Swapping side chains on a minibinder for an HdeA/HdeB family protein

The binder covers a mostly helical surface of its target, an HdeA/HdeB family protein from Rhodobacterales, where nonpolar and aromatic side chains lie among glutamines and scattered charges. Two binder helices rest against it.

Target sequence: MTRIALALLLLATPALAQETKEASCGYQAQVIRAIQEARMDRVKLRDVMKVIVASNPPWPANYSKAIPTYAPWVYDQKMRDLRKTDLGTSFEQQCLEQWELIQEQQKQLGN

Starting binder: QEFPFEDIDDYYERNLEKAFRLYRRYRARRLAEADEEGDEETRRELRRELIRALMQMAFEYIQNQ

Structure prediction before any mutation:
Amino acid sequence: MTRIALALLLLATPALAQETKEASCGYQAQVIRAIQEARMDRVKLRDVMKVIVASNPPWPANYSKAIPTYAPWVYDQKMRDLRKTDLGTSFEQQCLEQWELIQEQQKQLGN
Amino acid sequence: QEFPFEDIDDYYERNLEKAFRLYRRYRARRLAEADEEGDEETRRELRRELIRALMQMAFEYIQNQ
């Protein structure tokens, strides 16, 4: 009886598919770069998610859910700034710096 | 579950509006505090707040598979 319970506890940890902050911030930076590239290619804001998803992006599919969150920010930048600045790199730095604060806030909401 | 999107256009339209409301509030603060004199600390803090708010919204979507 107890041996079956121990095996179930071990199987319950498959949720270890949680990404590290480095991986999560990296994937989100890739999403932001794709939005930036779409805007520089003059893709209309209304079409950005469709265009990016159709490109078979390299990140886990759930990160594509963030496209509408980041698109207004990227599309409000001046075009000359987009040509000179990698928004993904800037975002990634902030994501890493603020990761623990954001995770703590999400944990309190889930608890 | 495997697929997050059956109707990409519907998902995008609904959630783009939410993101616009969030971003518009921060943009209005940035414009009201426009500073050509180099009030860089204020600009840096507003950018940090904006990125944090965007990440909080995005994490809800990313985690809610």
């Amino acid at each position: 009886m107890t041996r079956i319970a121990l095996a179930l506890l071990l199987l319950a940890t498959p949720a270890l598919a949680q990404e590290t902050k480095e991986a999560s911030c990296g994937y989100q930076a890739q999403v932001i770069r794709a939005i930036q590239e779409a805007r520089m290619d003059r893709v209309k804001l209304r079409d950005v998610m469709k265009v990016i998803v159709a490109s078979n992006p390299p990140w886990p599919a759930n990160y594509s859910k963030a496209i509408p969150t980041y698109a207004p920010w990227v599309y409000d930048q001046k075009m000359r700034d987009l040509r000179k600045t990698d928004l993904g790199t800037s975002f990634e730095q902030q994501c890493l710096e603020q990761w623990e604060l954001i995770q703590e806030q999400q944990k309190q909401l889930g608890n | 579950q495997e697929f997050p999107f059956e109707d990409i256009d519907d998902y995008y339209e609904r959630n783009l509006e939410k993101a616009f409301r969030l971003y518009r509030r921060y943009r209005a603060r940035r414009l009201a505090e426009a500073d050509e004199e180099g009030d860089e600390e204020t600009r840096r803090e507003l950018r940090r707040e904006l990125i944090r708010a965007l990440m909080q919204m995005a994490f809800e979507y990313i985690q809610n598979q």

Computation, rather than experiment, supplies every structure here and decides whether a change helps binding, hurts it or leaves it alone. Each variant carries swaps in the binder and is compared with the reference, the best design so far, initially the starting binder.

1. Problem: What do Arg48Ala and Phe59Gln, both in the second helix, do? Solution: Predicted binding is about the same. Position 48 bonds to target Gln98 through its backbone, which alanine preserves. Gln59 gives up nonpolar contact with target Trp99 and Ile102 but hydrogen-bonds to Gln103 and Gln106, perhaps an even trade.

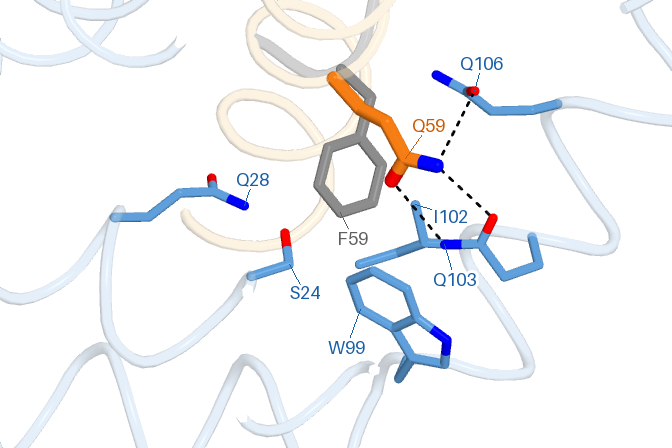
Phe59Gln near target Trp99, Ile102, Gln103 and Gln106, with the old side chain gray, the new orange and target residues blue. The close-ups each come from a single predicted structure, whose polar contacts are dashed; the text counts only contacts that most of the models share.

2. Problem: How do Phe5Thr, Leu54Ile and Met55Arg fare? Solution: The variant is a poorer predicted binder. Loop residue 5 leaves target Met49 and Lys65, while Ile54 keeps leucine's partners. Arg55 bonds to target Gln98 but brings charge beside Phe91 and Ile102, which probably suit methionine better.

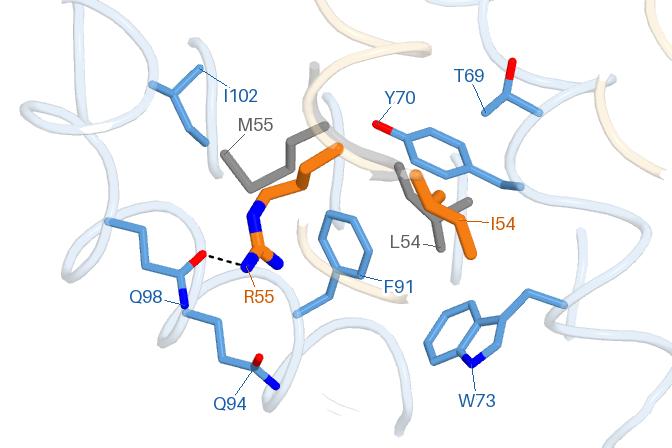
Met55Arg and Leu54Ile near target Tyr70, Trp73, Phe91 and Gln98.

3. Problem: What follows from Arg52Leu and Gln65Trp? Solution: Predicted binding holds steady. Leu52 loses the hydrogen bond to target Gln98 but still touches that residue, Leu101 and Ile102. The terminal tryptophan settles against target Asn62 and Lys65, without net benefit.

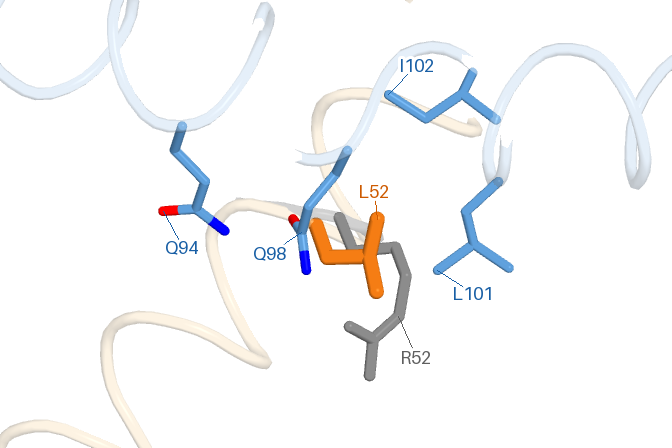
Arg52Leu beside target Gln98, Leu101 and Ile102.

4. Problem: What about Arg48Asp with Asn64Leu? Solution: The predicted effect is negative. Backbone hydrogen bonds to target Gln98 and Lys65 both disappear, and the new side chains only graze the target. Either loss could be responsible.

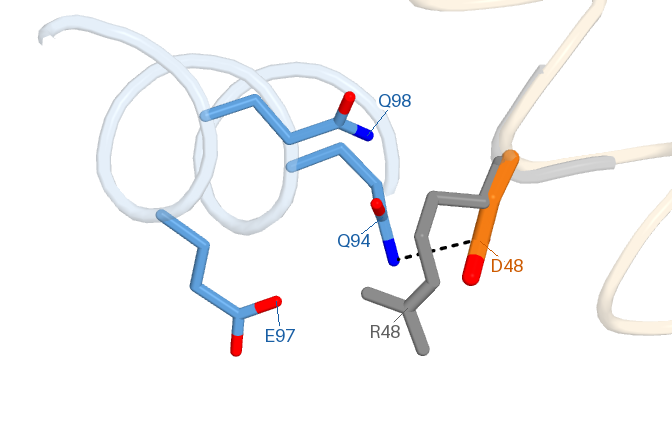
Arg48Asp near target Gln94, Glu97 and Gln98.

5. Problem: How does the first helix take Tyr12Arg and Ala19His? Solution: Predicted binding is far weaker. Tyr12 bonded to the backbone of target Leu45 and nestled among Met49, Ile67 and Pro68. Arginine bonds to the backbone of target Arg46 instead, abandons that packing and approaches Lys50, where like charges probably repel. His19 gains bonds to target Thr69 but leaves Pro72.

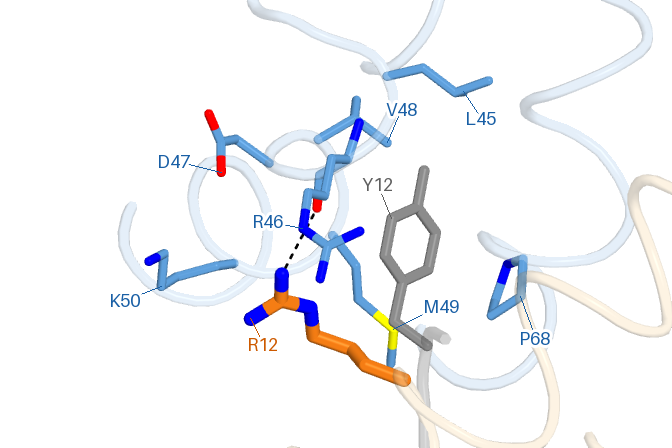
Tyr12Arg near target Leu45, Arg46, Met49 and Lys50.

6. Problem: What comes of Phe20Glu, Glu60Ser and Gln63Arg? Solution: This variant is a better predicted binder and becomes the reference. Gln63 had no lasting partner, whereas the longer arginine hydrogen-bonds to target Gln103, a plausible source of the gain. Glu20 keeps target Pro72 but loses Leu45, and position 60 remains peripheral.

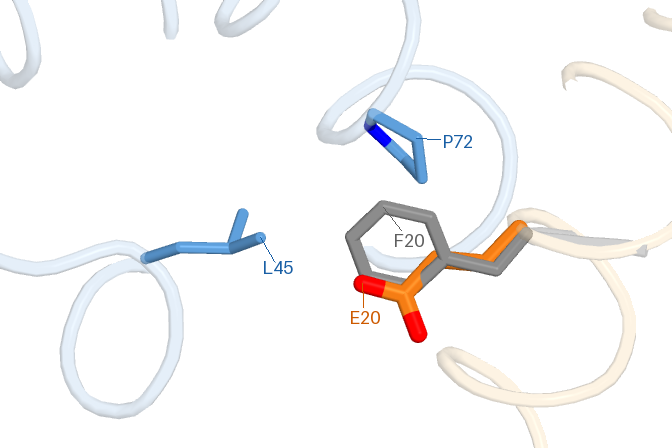
Phe20Glu with target Leu45 and Pro72.

7. Problem: Do Arg27Lys, Arg48Tyr and Ile62Leu change anything? Solution: They are predicted to diminish binding. Lys27 keeps the salt bridge to target Asp76, and Tyr48 the backbone bond to Gln98. Leu62, however, retains target Tyr63 while losing Gln28, Ala66 and Asn62, suggesting that isoleucine's shape matters. The binder's Arg63 also loses its bond.

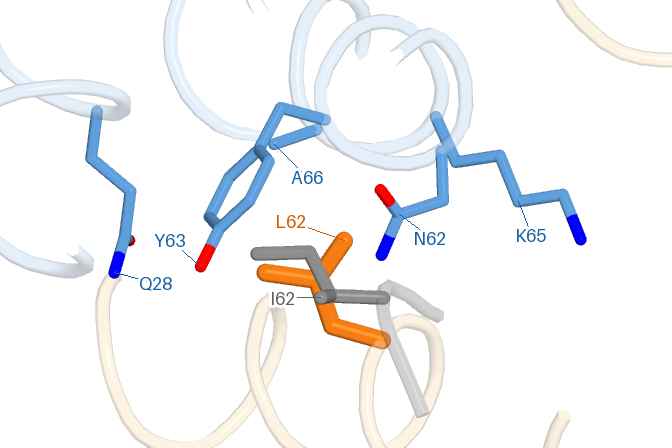
Ile62Leu among target Gln28, Asn62, Tyr63 and Ala66.

8. Problem: Where do Tyr11Ala and Arg52Tyr lead? Solution: The predicted effect is roughly neutral. Alanine sheds tyrosine's contacts with target Met49, Lys65 and Pro68, while Tyr52 touches Gln98 and Ile102 without arginine's hydrogen bond. The contacts do not explain why this costs so little.

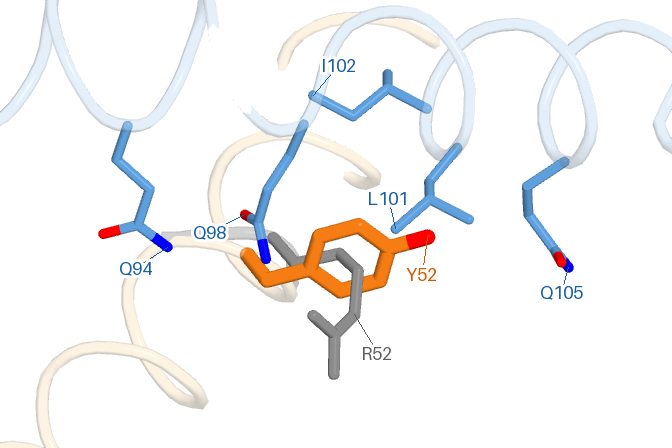
Arg52Tyr near target Gln98, Leu101 and Ile102.

9. Problem: What happens with Leu54Phe and Arg63Lys? Solution: Predicted binding is weaker. The shorter lysine fails to bond to target Gln103. Phe54 still meets target Thr69, Tyr70 and Trp73, but the binder's Ile51 loses Trp73, perhaps displaced by the ring.

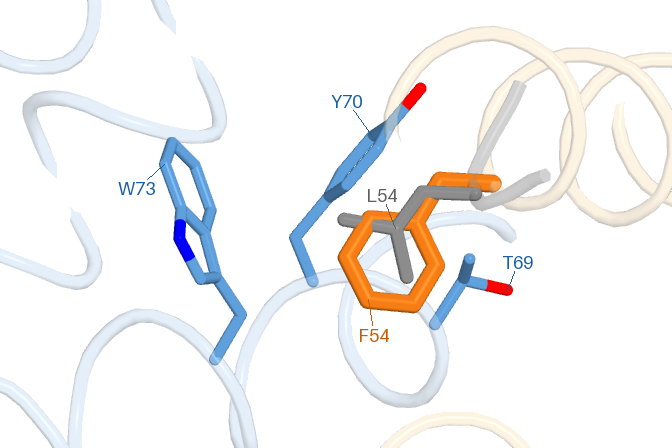
Leu54Phe against target Thr69, Tyr70 and Trp73.

10. Problem: How do Phe3Met, Asp9Glu and Gln65Glu compare? Solution: Predicted binding is essentially unchanged. Glu9 preserves the charge and the salt bridge to target Lys50. In the loops, Met3 keeps only target Met49 of phenylalanine's partners, and position 65 still just brushes the target.

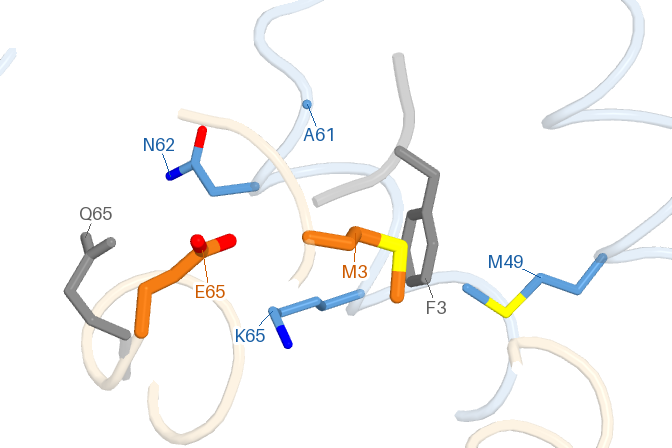
Phe3Met and Gln65Glu near target Met49 and Lys65, with the old binder overlaid on the new pose.

11. Problem: What is the effect of Arg52Leu, Met55Gln and Ile62Arg? Solution: The variant is a much poorer predicted binder. Arg52Leu was tolerated earlier, so suspicion falls on the others. Gln55 puts a polar amide against target Phe91, Cys95 and Ile102. Arg62 finds a salt bridge with target Glu19 but leaves Gln28 and Ala66, and the binder's Arg63 loses its bond.

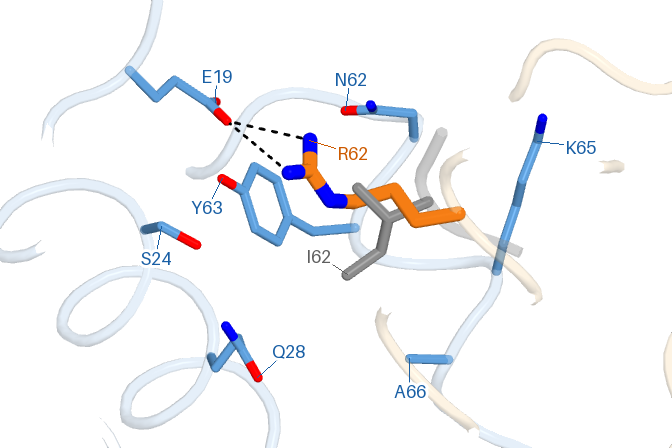
Ile62Arg near target Glu19, Gln28, Tyr63 and Ala66.

12. Problem: What do Tyr12Leu and Leu50Ala bring? Solution: The predicted effect is negative. Leucine's side chain cannot hydrogen-bond to the backbone of target Leu45, and it also loses Val48 and Ile67. Ala50 no longer reaches target Trp73, so both smaller residues may contribute.

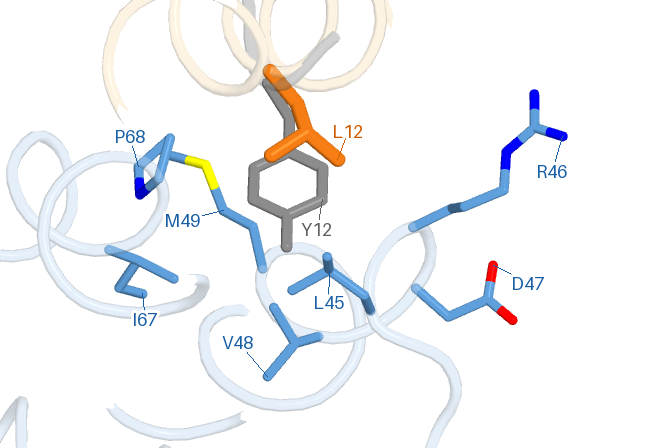
Tyr12Leu near target Leu45, Val48, Met49 and Ile67.

13. Problem: What results from Glu2Met, Arg30His and Ala58Pro? Solution: Predicted binding is much weaker. Ala58 sat against target Thr69 and Tyr70; proline loses both and, lacking a backbone NH, probably distorts the second helix. His30 drops a salt bridge to target Asp76, while position 2 had little contact to lose.

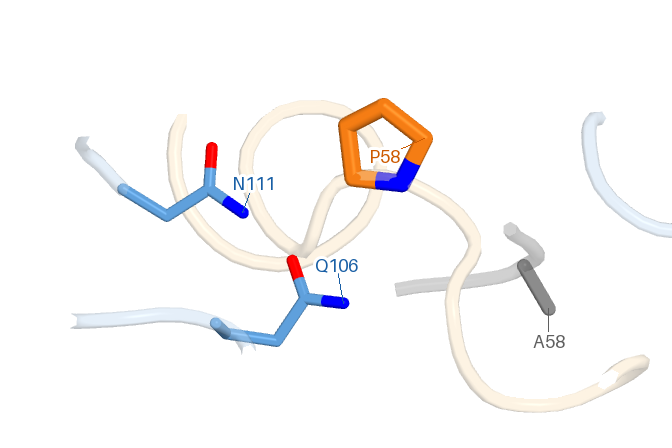
Ala58Pro with target Gln106 and Asn111, the old binder overlaid on the new pose.

14. Problem: How about Leu16Thr, Ala19Leu and Arg48Leu? Solution: Together they are predicted to diminish binding sharply. Leu16 spanned target Leu45, Pro68 and Pro72, whereas the smaller, polar threonine only skims Pro68. Leu19, like histidine earlier, shifts from target Pro72 to Pro68, suggesting limited room. Leu48 loses the bond to target Gln98.

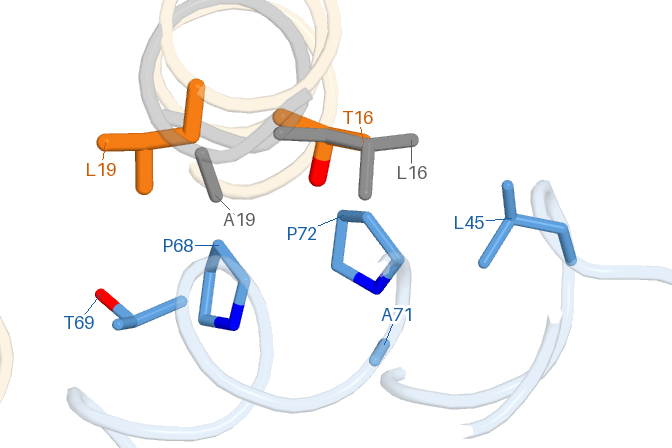
Leu16Thr and Ala19Leu near target Leu45, Pro68, Thr69 and Pro72.

15. Problem: What do Tyr12Trp and Ile62Thr do? Solution: This is a poorer predicted binder. Tryptophan keeps tyrosine's neighbors and adds target Ala71, but lacks the bond to Leu45. Its bulk may explain why the binder's Leu16 loses target Leu45 and Pro68. Thr62 gives up target Gln28 and Ala66.

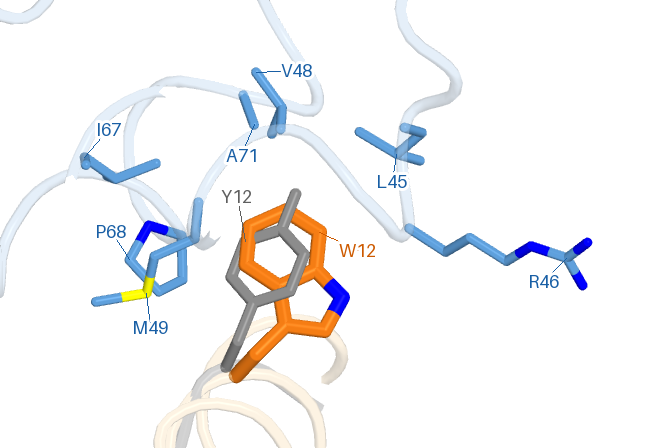
Tyr12Trp among target Leu45, Met49, Pro68 and Ala71.

16. Problem: How do Arg47Phe and Arg48Lys fare? Solution: Predicted binding is stronger, and this variant becomes the reference. Arg47 had no stable contact, but phenylalanine lies against target Trp73 and Gln94. Lys48 keeps the backbone bond to target Gln98. Added aromatic packing is the likelier cause, though neither swap is tested alone.

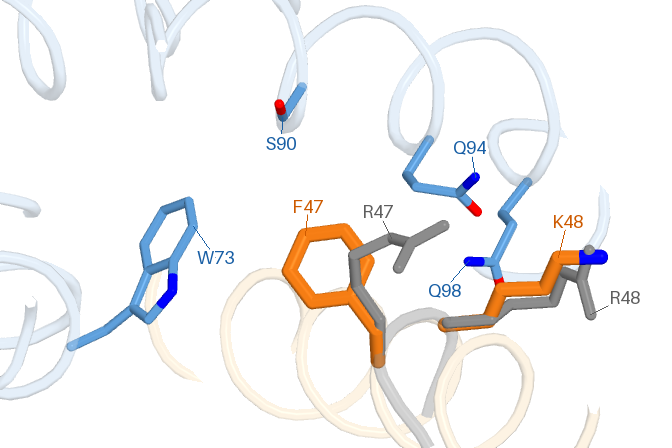
Arg47Phe and Arg48Lys near target Trp73, Gln94 and Gln98.

17. Problem: What follows from Phe3Tyr and Tyr12His? Solution: Predicted binding stays level. Histidine covers less surface than tyrosine but keeps the hydrogen bond to the backbone of target Leu45, which arginine, leucine and tryptophan all lacked. That bond may matter more than size. Tyr3 moves from target Met49 and Lys65 to Val53, Ala61 and Ser64.

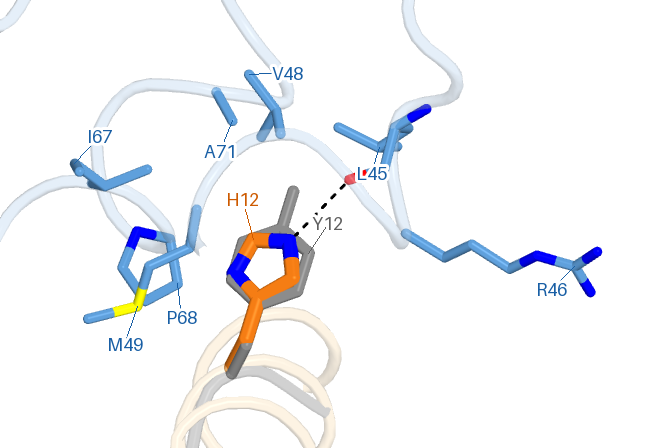
Tyr12His near target Leu45, Arg46, Met49 and Pro68.

The best design overall is variant 16, a better predicted binder than the start, with a confidently modelled interface. It carries Phe20Glu, Arg47Phe, Arg48Lys, Glu60Ser and Gln63Arg.

Final binder: QEFPFEDIDDYYERNLEKAERLYRRYRARRLAEADEEGDEETRRELFKELIRALMQMAFSYIRNQ

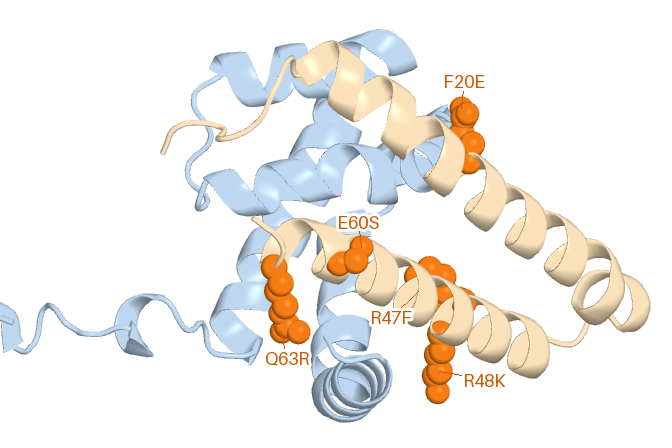
The final complex, with the target pale blue, the binder pale orange and side chains that differ from the start as orange spheres.

What does this target want? Because the swaps come in groups, preferences at single positions are inferences. In the binder's first helix, the predictions favor tyrosine or histidine at 12, bonding to the backbone of target Leu45, with leucine at 16 and a small alanine at 19 against the target's Pro68 to Pro72 stretch.

In the second helix, they favor an aromatic ring at 47 against target Trp73, leucine at 54 and alanine at 58 over Thr69 and Tyr70, and methionine at 55 beside Phe91. Isoleucine at 62 suits target Gln28, Tyr63 and Ala66, and arginine at 63 reaches Gln103. Binder positions 3, 11, 52, 59 and 65 appear more forgiving.

The predictions argue against polar or charged side chains at binder positions 16, 55 and 62, positive charge at 12 near target Lys50, extra bulk at 19 or 54, and proline within the second helix.